Nanobody mutations against an Rrf2 family transcriptional regulator

The site on this target, an Rrf2 family transcriptional regulator from the Patescibacteria group, posed a problem of mixed chemistry. Its helices and loops placed arginines and acidic residues among threonines and small nonpolar patches, so a binder had to accommodate both charges while finding something to pack against.

Target sequence: MSSLFRVSRRCHDGLVFLGLLAERYGSGAFLTVPQAASSSLSGAGYLEQIVGPLREAGMVEARRGPGGGYRLTRDPRTITIGEIVRLLEGPTALVECQAREGCPQKRGCGSRKMWNTLQGRINETLGTMTLAEIA

Starting nanobody: QVQLVESGGGLVQAGGSLRLSCAASGSISGFNIMGWYRQAPGKQRELVAAITRNGVASYADSVKGRFTISRDNAKNTVYLQMNSLKPGDTAVYYCNLNQLPGRRLYSYWGQGTQVTVSS

Folding the sequences together gives this model.
């Protein structure tokens, strides 16, 4: 099976993690560190690689100590999948010439406009999906 | 860098309607979502409705079927049509814009507009 798009394991596991937080949002409860670790199928170190960018962006808050853990800072109905993907994958590109490192097909690349347009439509679609819809 | 100005609040009898408007100005990125929150005296601020840039709306259960959110991207304006108003809808209504222009989320709020529903 071929995939037109490939998301990282980090992005996939990040979406799973955020879904667990979204389930608890209305209660105000924190997802505890043991709960997060067992649900992510990964150790605490890997969990921090997922949570770090989300916390730095202000999407997730962490509290130390008993009864602490992680929770969302905003209602999942106001968090788009596009935001999550951008935070976990960084800027996305369909082909290398859209990436910040430059175009492998030098000058005269007529397809660059098409890929830029398609990337824009994909970003629009991701911006219409919310975390509440997939939780 | 983003300013939000609400209008359209006021006093209305139960069963009536109001339409709130919120105009956004400043640096607005493509990753944004606009919405309305409300805060009644002595209560926590709560989400009423949110709408993505492409028009996908979400609502609090308490207002579904009665309120409609919409936006006009050319004017950077969001609207809340409030029908079948109840005294329990009495609150200050705040416009909100959340955006991710880089890797940090920013949240902007209007000054609020009072909605009072008399019984």
């Amino acid at each position: 099976m071929s995939s037109l798009f490939r998301v990282s394991r980090r992005c996939h596991d990040g979406l799973v993690f955020l879904g667990l937080l979204a389930e608890r949002y209305g209660s105000g409860a924190f997802l505890t560190v043991p709960q997060a670790a067992s649900s992510s199928l990964s150790g605490a170190g890997y969990l921090e690689q997922i949570v770090g960018p989300l916390r730095e962006a202000g999407m997730v808050e962490a509290r130390r100590g008993p009864g602490g853990g992680y929770r969302l800072t905003r209602d999942p109905r106001t968090i788009t999948i596009g935001e999550i993907v951008r935070l976990l994958e960084g800027p996305t590109a369909l082909v290398e010439c859209q990436a910040r490192e430059g175009c492998p097909q030098k000058r005269g690349c007529g397809s660059r406009k098409m890929w830029n347009t398609l990337q824009g439509r994909i970003n629009e679609t991701l911006g219409t999906m919310t975390l509440a819809e997939i939780a | 860098q983003v300013q939000l100005v609400e209008s359209g609040g006021g006093l209305v009898q139960a069963g009536g309607s109001l339409r709130l408007s919120c105009a956004a100005s400043g640096s607005i990125s493509g990753f944004n979502i606009m919405g309305w929150y409300r805060q009644a005296p002595g209560k926590q601020r709560e989400l009423v409705a949110a709408i993505t840039r492409n028009g996908v709306a979400s609502y609090a259960d308490s207002v579904k079927g009665r309120f409609t959110i919409s936006r006009d991207n050319a004017k950077n304006t969001v609207y809340l049509q409030m029908n079948s108003l109840k005294p329990g809808d009495t609150a200050v209504y705040y416009c909100n814009l959340n955006q991710l222009p880089g890797r940090r989320l920013y949240s902007y709020w209007g000054q609020g507009t009072q909605v009072t529903v008399s019984s």

Residues are numbered sequentially along each chain, without an antibody numbering scheme. All structures were computed and each effect came from comparing predicted interfaces, so nothing here was measured. Each variant was compared with the reference, the best design up to that point.

Variant 1. With L100G and L105F, both in CDR3, predicted affinity fell. Leu100 had packed against the target's Glu83, Arg86 and Leu87, whereas glycine only grazed Glu83, and the binder's Phe31 lost Arg86. Phe105 kept its predecessor's contacts and extended to Glu83 and Leu87. Losing the leucine's nonpolar surface at 100 was a plausible cause, though neither mutation was tested alone.

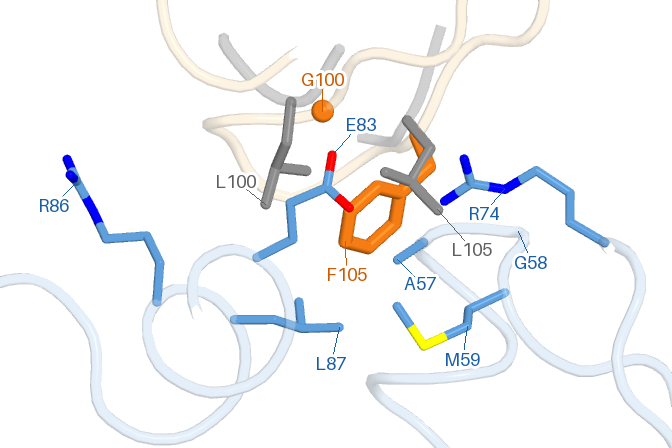
L100G and L105F near target Ala57, Met59, Arg74, Glu83, Arg86 and Leu87, with old side chains gray, new ones orange and target residues blue. Here and below, any dashes link polar atoms that lie close in one sampled model; some don't hold up in repeat predictions, and the text doesn't count them.

Variant 2. A50W in CDR2 and N98Y in CDR3 made binding far less likely, by the model. Ala50 had lightly touched the target's Arg77 and Thr78, and Asn98 had rested against Arg74. With two large rings in their place, no reliable binding pose emerged. Crowding seemed likely, but this pair could not show which ring was responsible.

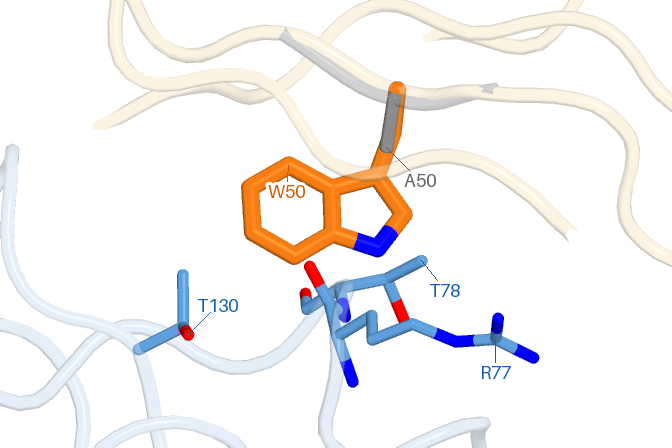
A50W overlaid on the reference pose, beside target Arg77, Thr78 and Thr130.

Variant 3. The CDR3 mutation S107G was predicted to be harmful. Ser107 had only brushed the target's Arg74, and glycine made no consistent contact, although the binder's Arg104 gained packing against Ala57. These small changes did not explain the decline; glycine may have loosened the loop.

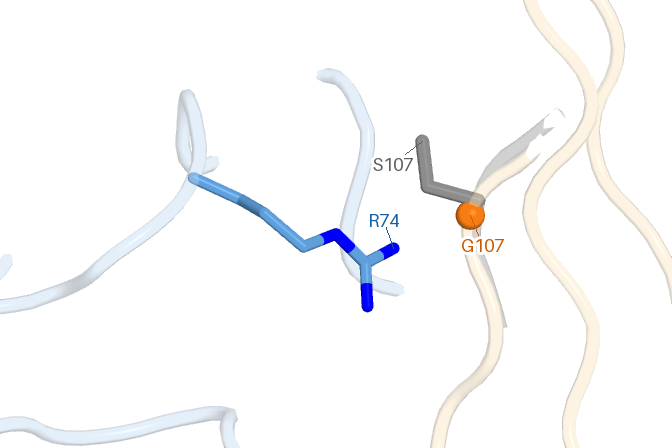
S107G beside target Arg74.

Variant 4. Combining N98K and L105F in CDR3 gave what was expected to be a much weaker binder. The model could not place it with confidence. Lysine would have brought a positive charge to where Asn98 met the target's Arg74, making repulsion a reasonable guess, but the larger ring at 105 could also have contributed.

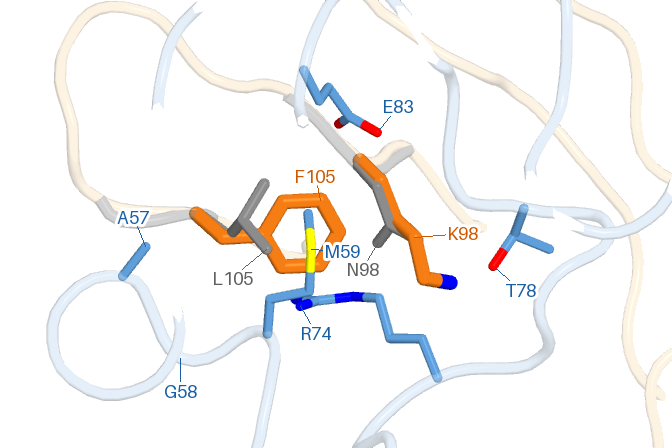
N98K and L105F overlaid on the reference pose, near target Ala57, Met59, Arg74 and Thr78.

Variant 5. Predicted affinity rose with L105T in CDR3. Leu105 had packed against the target's Met59 and Arg74 and formed a backbone-to-backbone hydrogen bond with Ala57. Threonine gave up the packing, kept that bond and added another to the Ala57 backbone through its hydroxyl. The binder's Phe31 also gained contact with Glu83 and Gly127. A short polar anchor apparently suited this spot better than nonpolar bulk, and the variant became the reference.

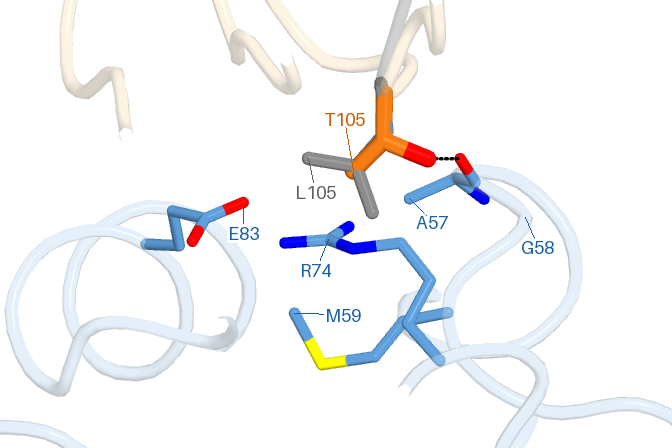
L105T among target Ala57, Gly58, Met59, Arg74 and Glu83.

Variant 6. I33E in CDR1 was predicted to be very harmful. Ile33 had packed against the target's Thr78, and with glutamate there was no dependable pose. A carboxylate is costly to strip of water, and the target's nearby arginines apparently did not compensate.

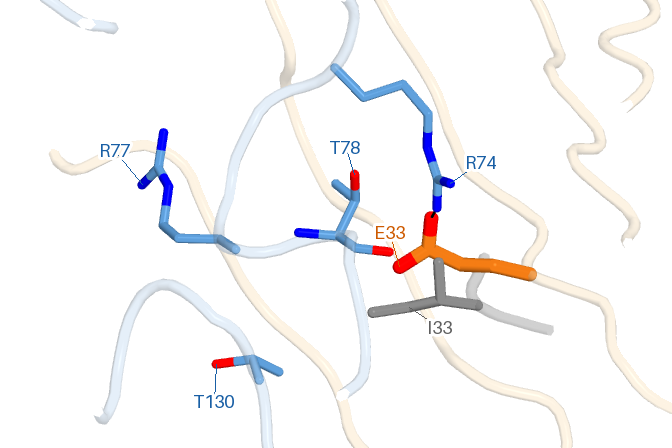
I33E near target Arg74, Arg77, Thr78 and Thr130.

Variant 7. At the same position, I33T left predicted affinity about level. Threonine, branched like isoleucine but smaller, kept the packing against the target's Thr78 and added a hydrogen bond to its backbone. That bond may only have offset the lost nonpolar surface. The mutation was not retained at this step.

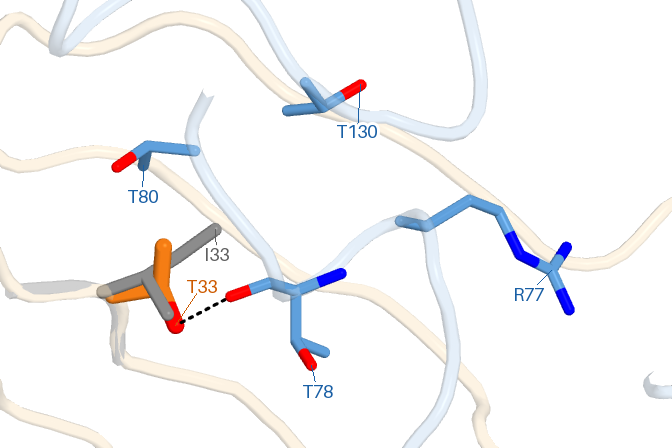
I33T near target Arg77, Thr78, Thr80 and Thr130.

Variant 8. The model rated V56K in CDR2 as harmless, with no real gain. Lysine preserved the valine's packing against the target's Thr128 and formed a salt bridge with Glu133. Such bridges often add little when water competes for both charges, which may have applied here. The reference kept Val56.

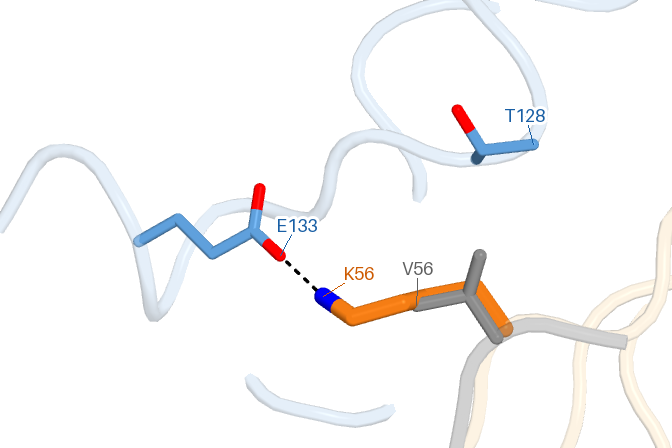
V56K beside target Thr128 and Glu133.

Variant 9. A50I in CDR2 sharply lowered predicted affinity. Alanine had made only slight contact with the target's Arg77 and Thr78, yet isoleucine left the model without a credible complex. This single mutation suggested that the position had room for little beyond a methyl group, consistent with the tryptophan result in variant 2.

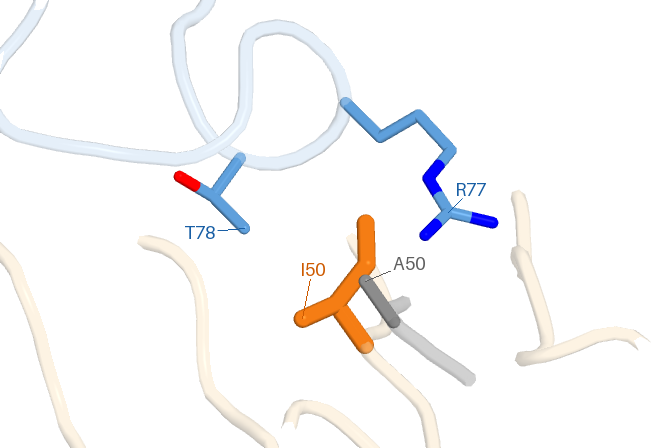
A50I beside target Arg77 and Thr78.

Variant 10. A nanobody carrying F31Y in CDR1 and A50N in CDR2 was far less likely to bind, by the model. Phe31 had lain against the target's Gly82, Glu83, Arg86, Asn123 and Gly127, and the variant had no trustworthy pose. The added hydroxyl might have fitted poorly there, but enlarging Ala50 could have been enough, so tyrosine's own effect stayed unknown.

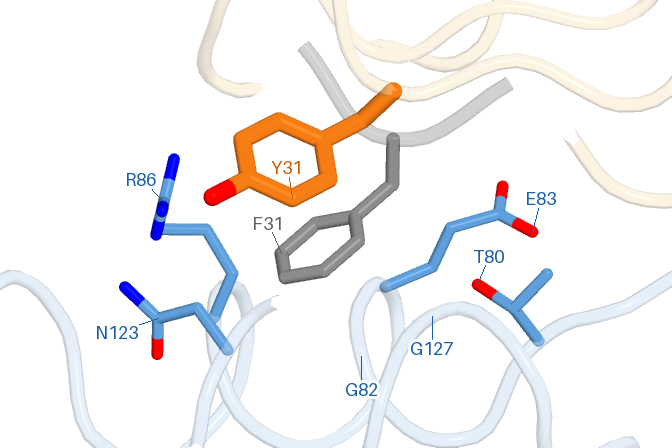
F31Y overlaid on the reference pose, among target Gly82, Glu83, Arg86, Asn123 and Gly127.

Variant 11. N98D in CDR3 was expected to give a far weaker binder. Asn98 had packed against the target's Arg74, so an acid might have seemed a natural partner, but no convincing pose remained. Since aspartate is nearly the same size as asparagine, charge was the likely problem. Together with the lysine in variant 4, it suggested a position that preferred neutral side chains.

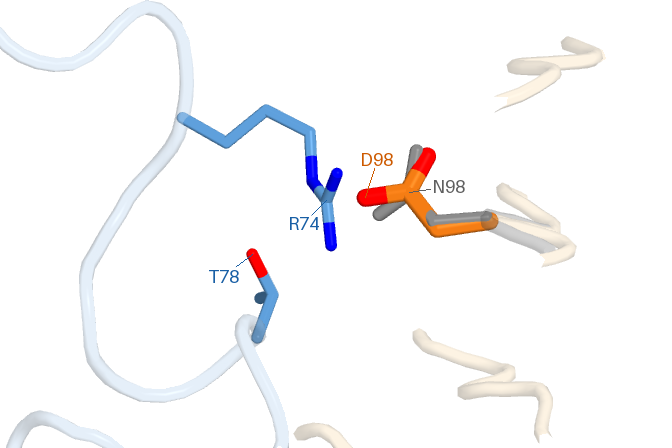
N98D overlaid on the reference pose, beside target Arg74 and Thr78.

Variant 12. Predicted affinity dropped steeply with L100P in CDR3. Proline kept the leucine's contact with the target's Glu83 but lost Arg86 and Leu87. The binder's Phe31 also came away from Gly82, Glu83 and Gly127, while Thr105 gained a hydrogen bond to Glu83. As with glycine in variant 1, shortening this side chain seemed to undermine neighboring packing too, and proline may also have distorted the loop.

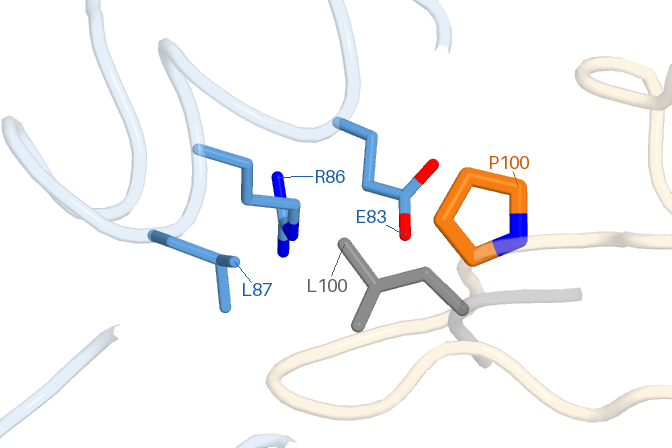
L100P near target Glu83, Arg86 and Leu87.

Variant 13. R104Y in CDR3 made binding less likely, by the model. In the reference, Arg104 only skimmed the target's Glu56 and Ala57, while tyrosine packed against both. The added contact did not account for the decline. Losing a positive charge near Glu56 was one possible reason.

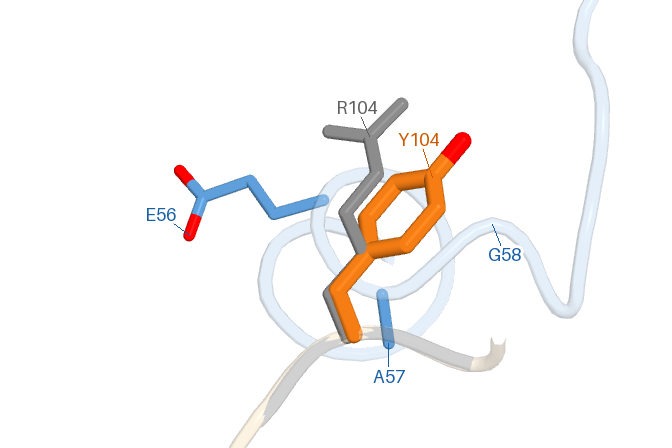
R104Y beside target Glu56, Ala57 and Gly58.

Variant 14. Together, I33T in CDR1 and P101R in CDR3 were predicted to be helpful. Thr33 again kept the packing against the target's Thr78 and bonded to its backbone. Neither proline nor arginine at 101 made a lasting target contact. Because I33T alone had been neutral, the gain pointed to P101R or to the combination, perhaps through loop shape or overall charge, though the contacts could not say. Both mutations entered the reference.

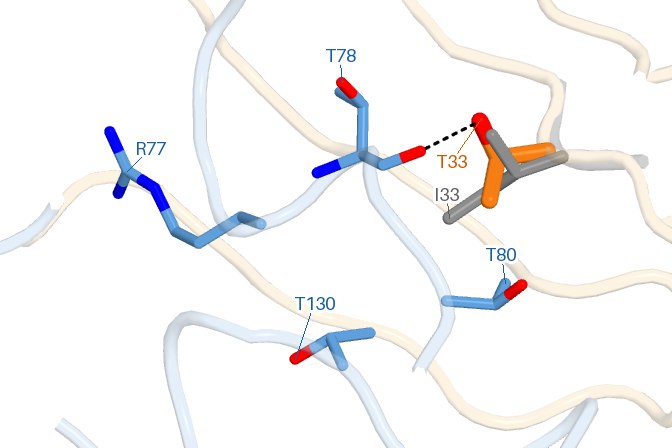
I33T with target Arg77, Thr78, Thr80 and Thr130.

Variant 15. Pairing T52G in CDR2 with L100G in CDR3 caused a large fall in predicted affinity. Thr52 had packed against the target's Thr128, and Leu100 against Glu83, Arg86 and Leu87. With both side chains removed, the model found no secure pose. This fitted the earlier losses at 100, but the share due to T52G was unresolved.

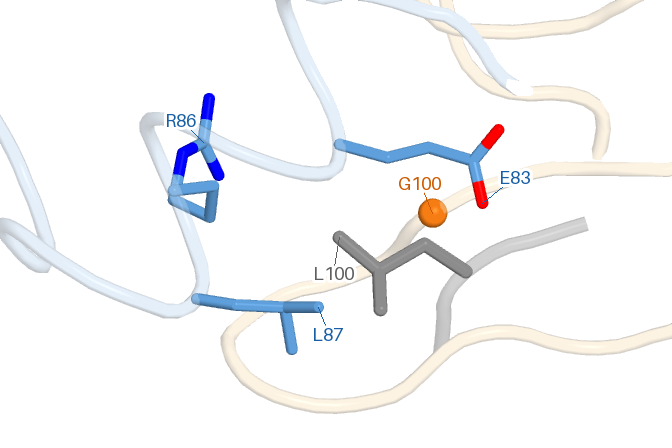
L100G near target Glu83, Arg86 and Leu87.

Variant 16. With V56Q in CDR2 and N98Y in CDR3, predicted affinity was essentially unchanged. Gln56 kept the contact with the target's Thr128, and Tyr98 packed against Thr78 as well as Arg74. The binder's Thr105 exchanged its side-chain bond to Ala57 for one to Glu83. A neutral ring could therefore fit at 98, pointing toward A50W as the trouble in variant 2, although the backgrounds differed. Neither mutation was kept.

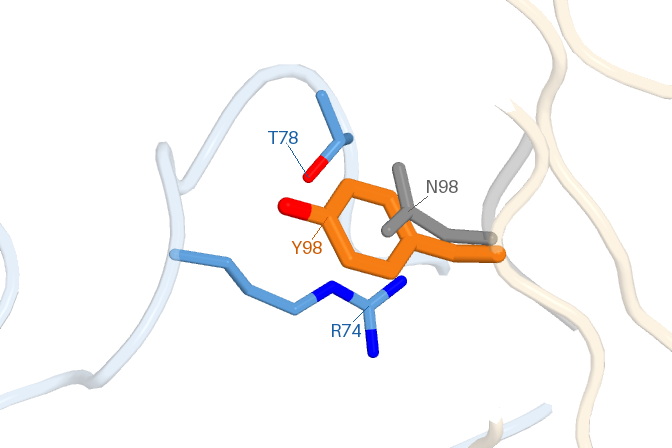
N98Y beside target Arg74 and Thr78.

The best design overall was variant 14, carrying I33T, P101R and L105T. It was expected to be a much stronger binder than the starting nanobody, and its interface was predicted with confidence.

Final nanobody: QVQLVESGGGLVQAGGSLRLSCAASGSISGFNTMGWYRQAPGKQRELVAAITRNGVASYADSVKGRFTISRDNAKNTVYLQMNSLKPGDTAVYYCNLNQLRGRRTYSYWGQGTQVTVSS

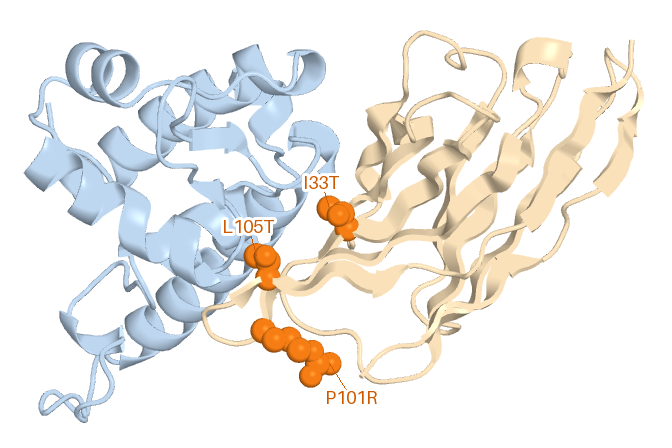
The whole final complex, with the target pale blue, the binder pale orange and the side chains that differ from the start as orange spheres.

For this target, the predictions favored nonpolar packing by binder Phe31 and Leu100 around the helix bearing Glu83 and Arg86, with a small hydrogen-bonding threonine at 105 facing the Ala57 backbone. Binder position 33 suited a neutral, branched residue against Thr78, and threonine did best when paired with Arg101. Framework Leu47, with Ser58 and the Tyr59 backbone, held the region around target Arg77, while Thr52, Asn54 and Val56 covered target Thr128. Of these, only 56 was varied alone, and it tolerated a long polar side chain.

The predictions also favored keeping the binder's Ala50 small, position 98 neutral, and Arg104 and Ser107 in place. They argued against an acid at 33 or 98, extra bulk at 50, and glycine or proline at 100, even where a nearby arginine or an apparent gap made a change look attractive.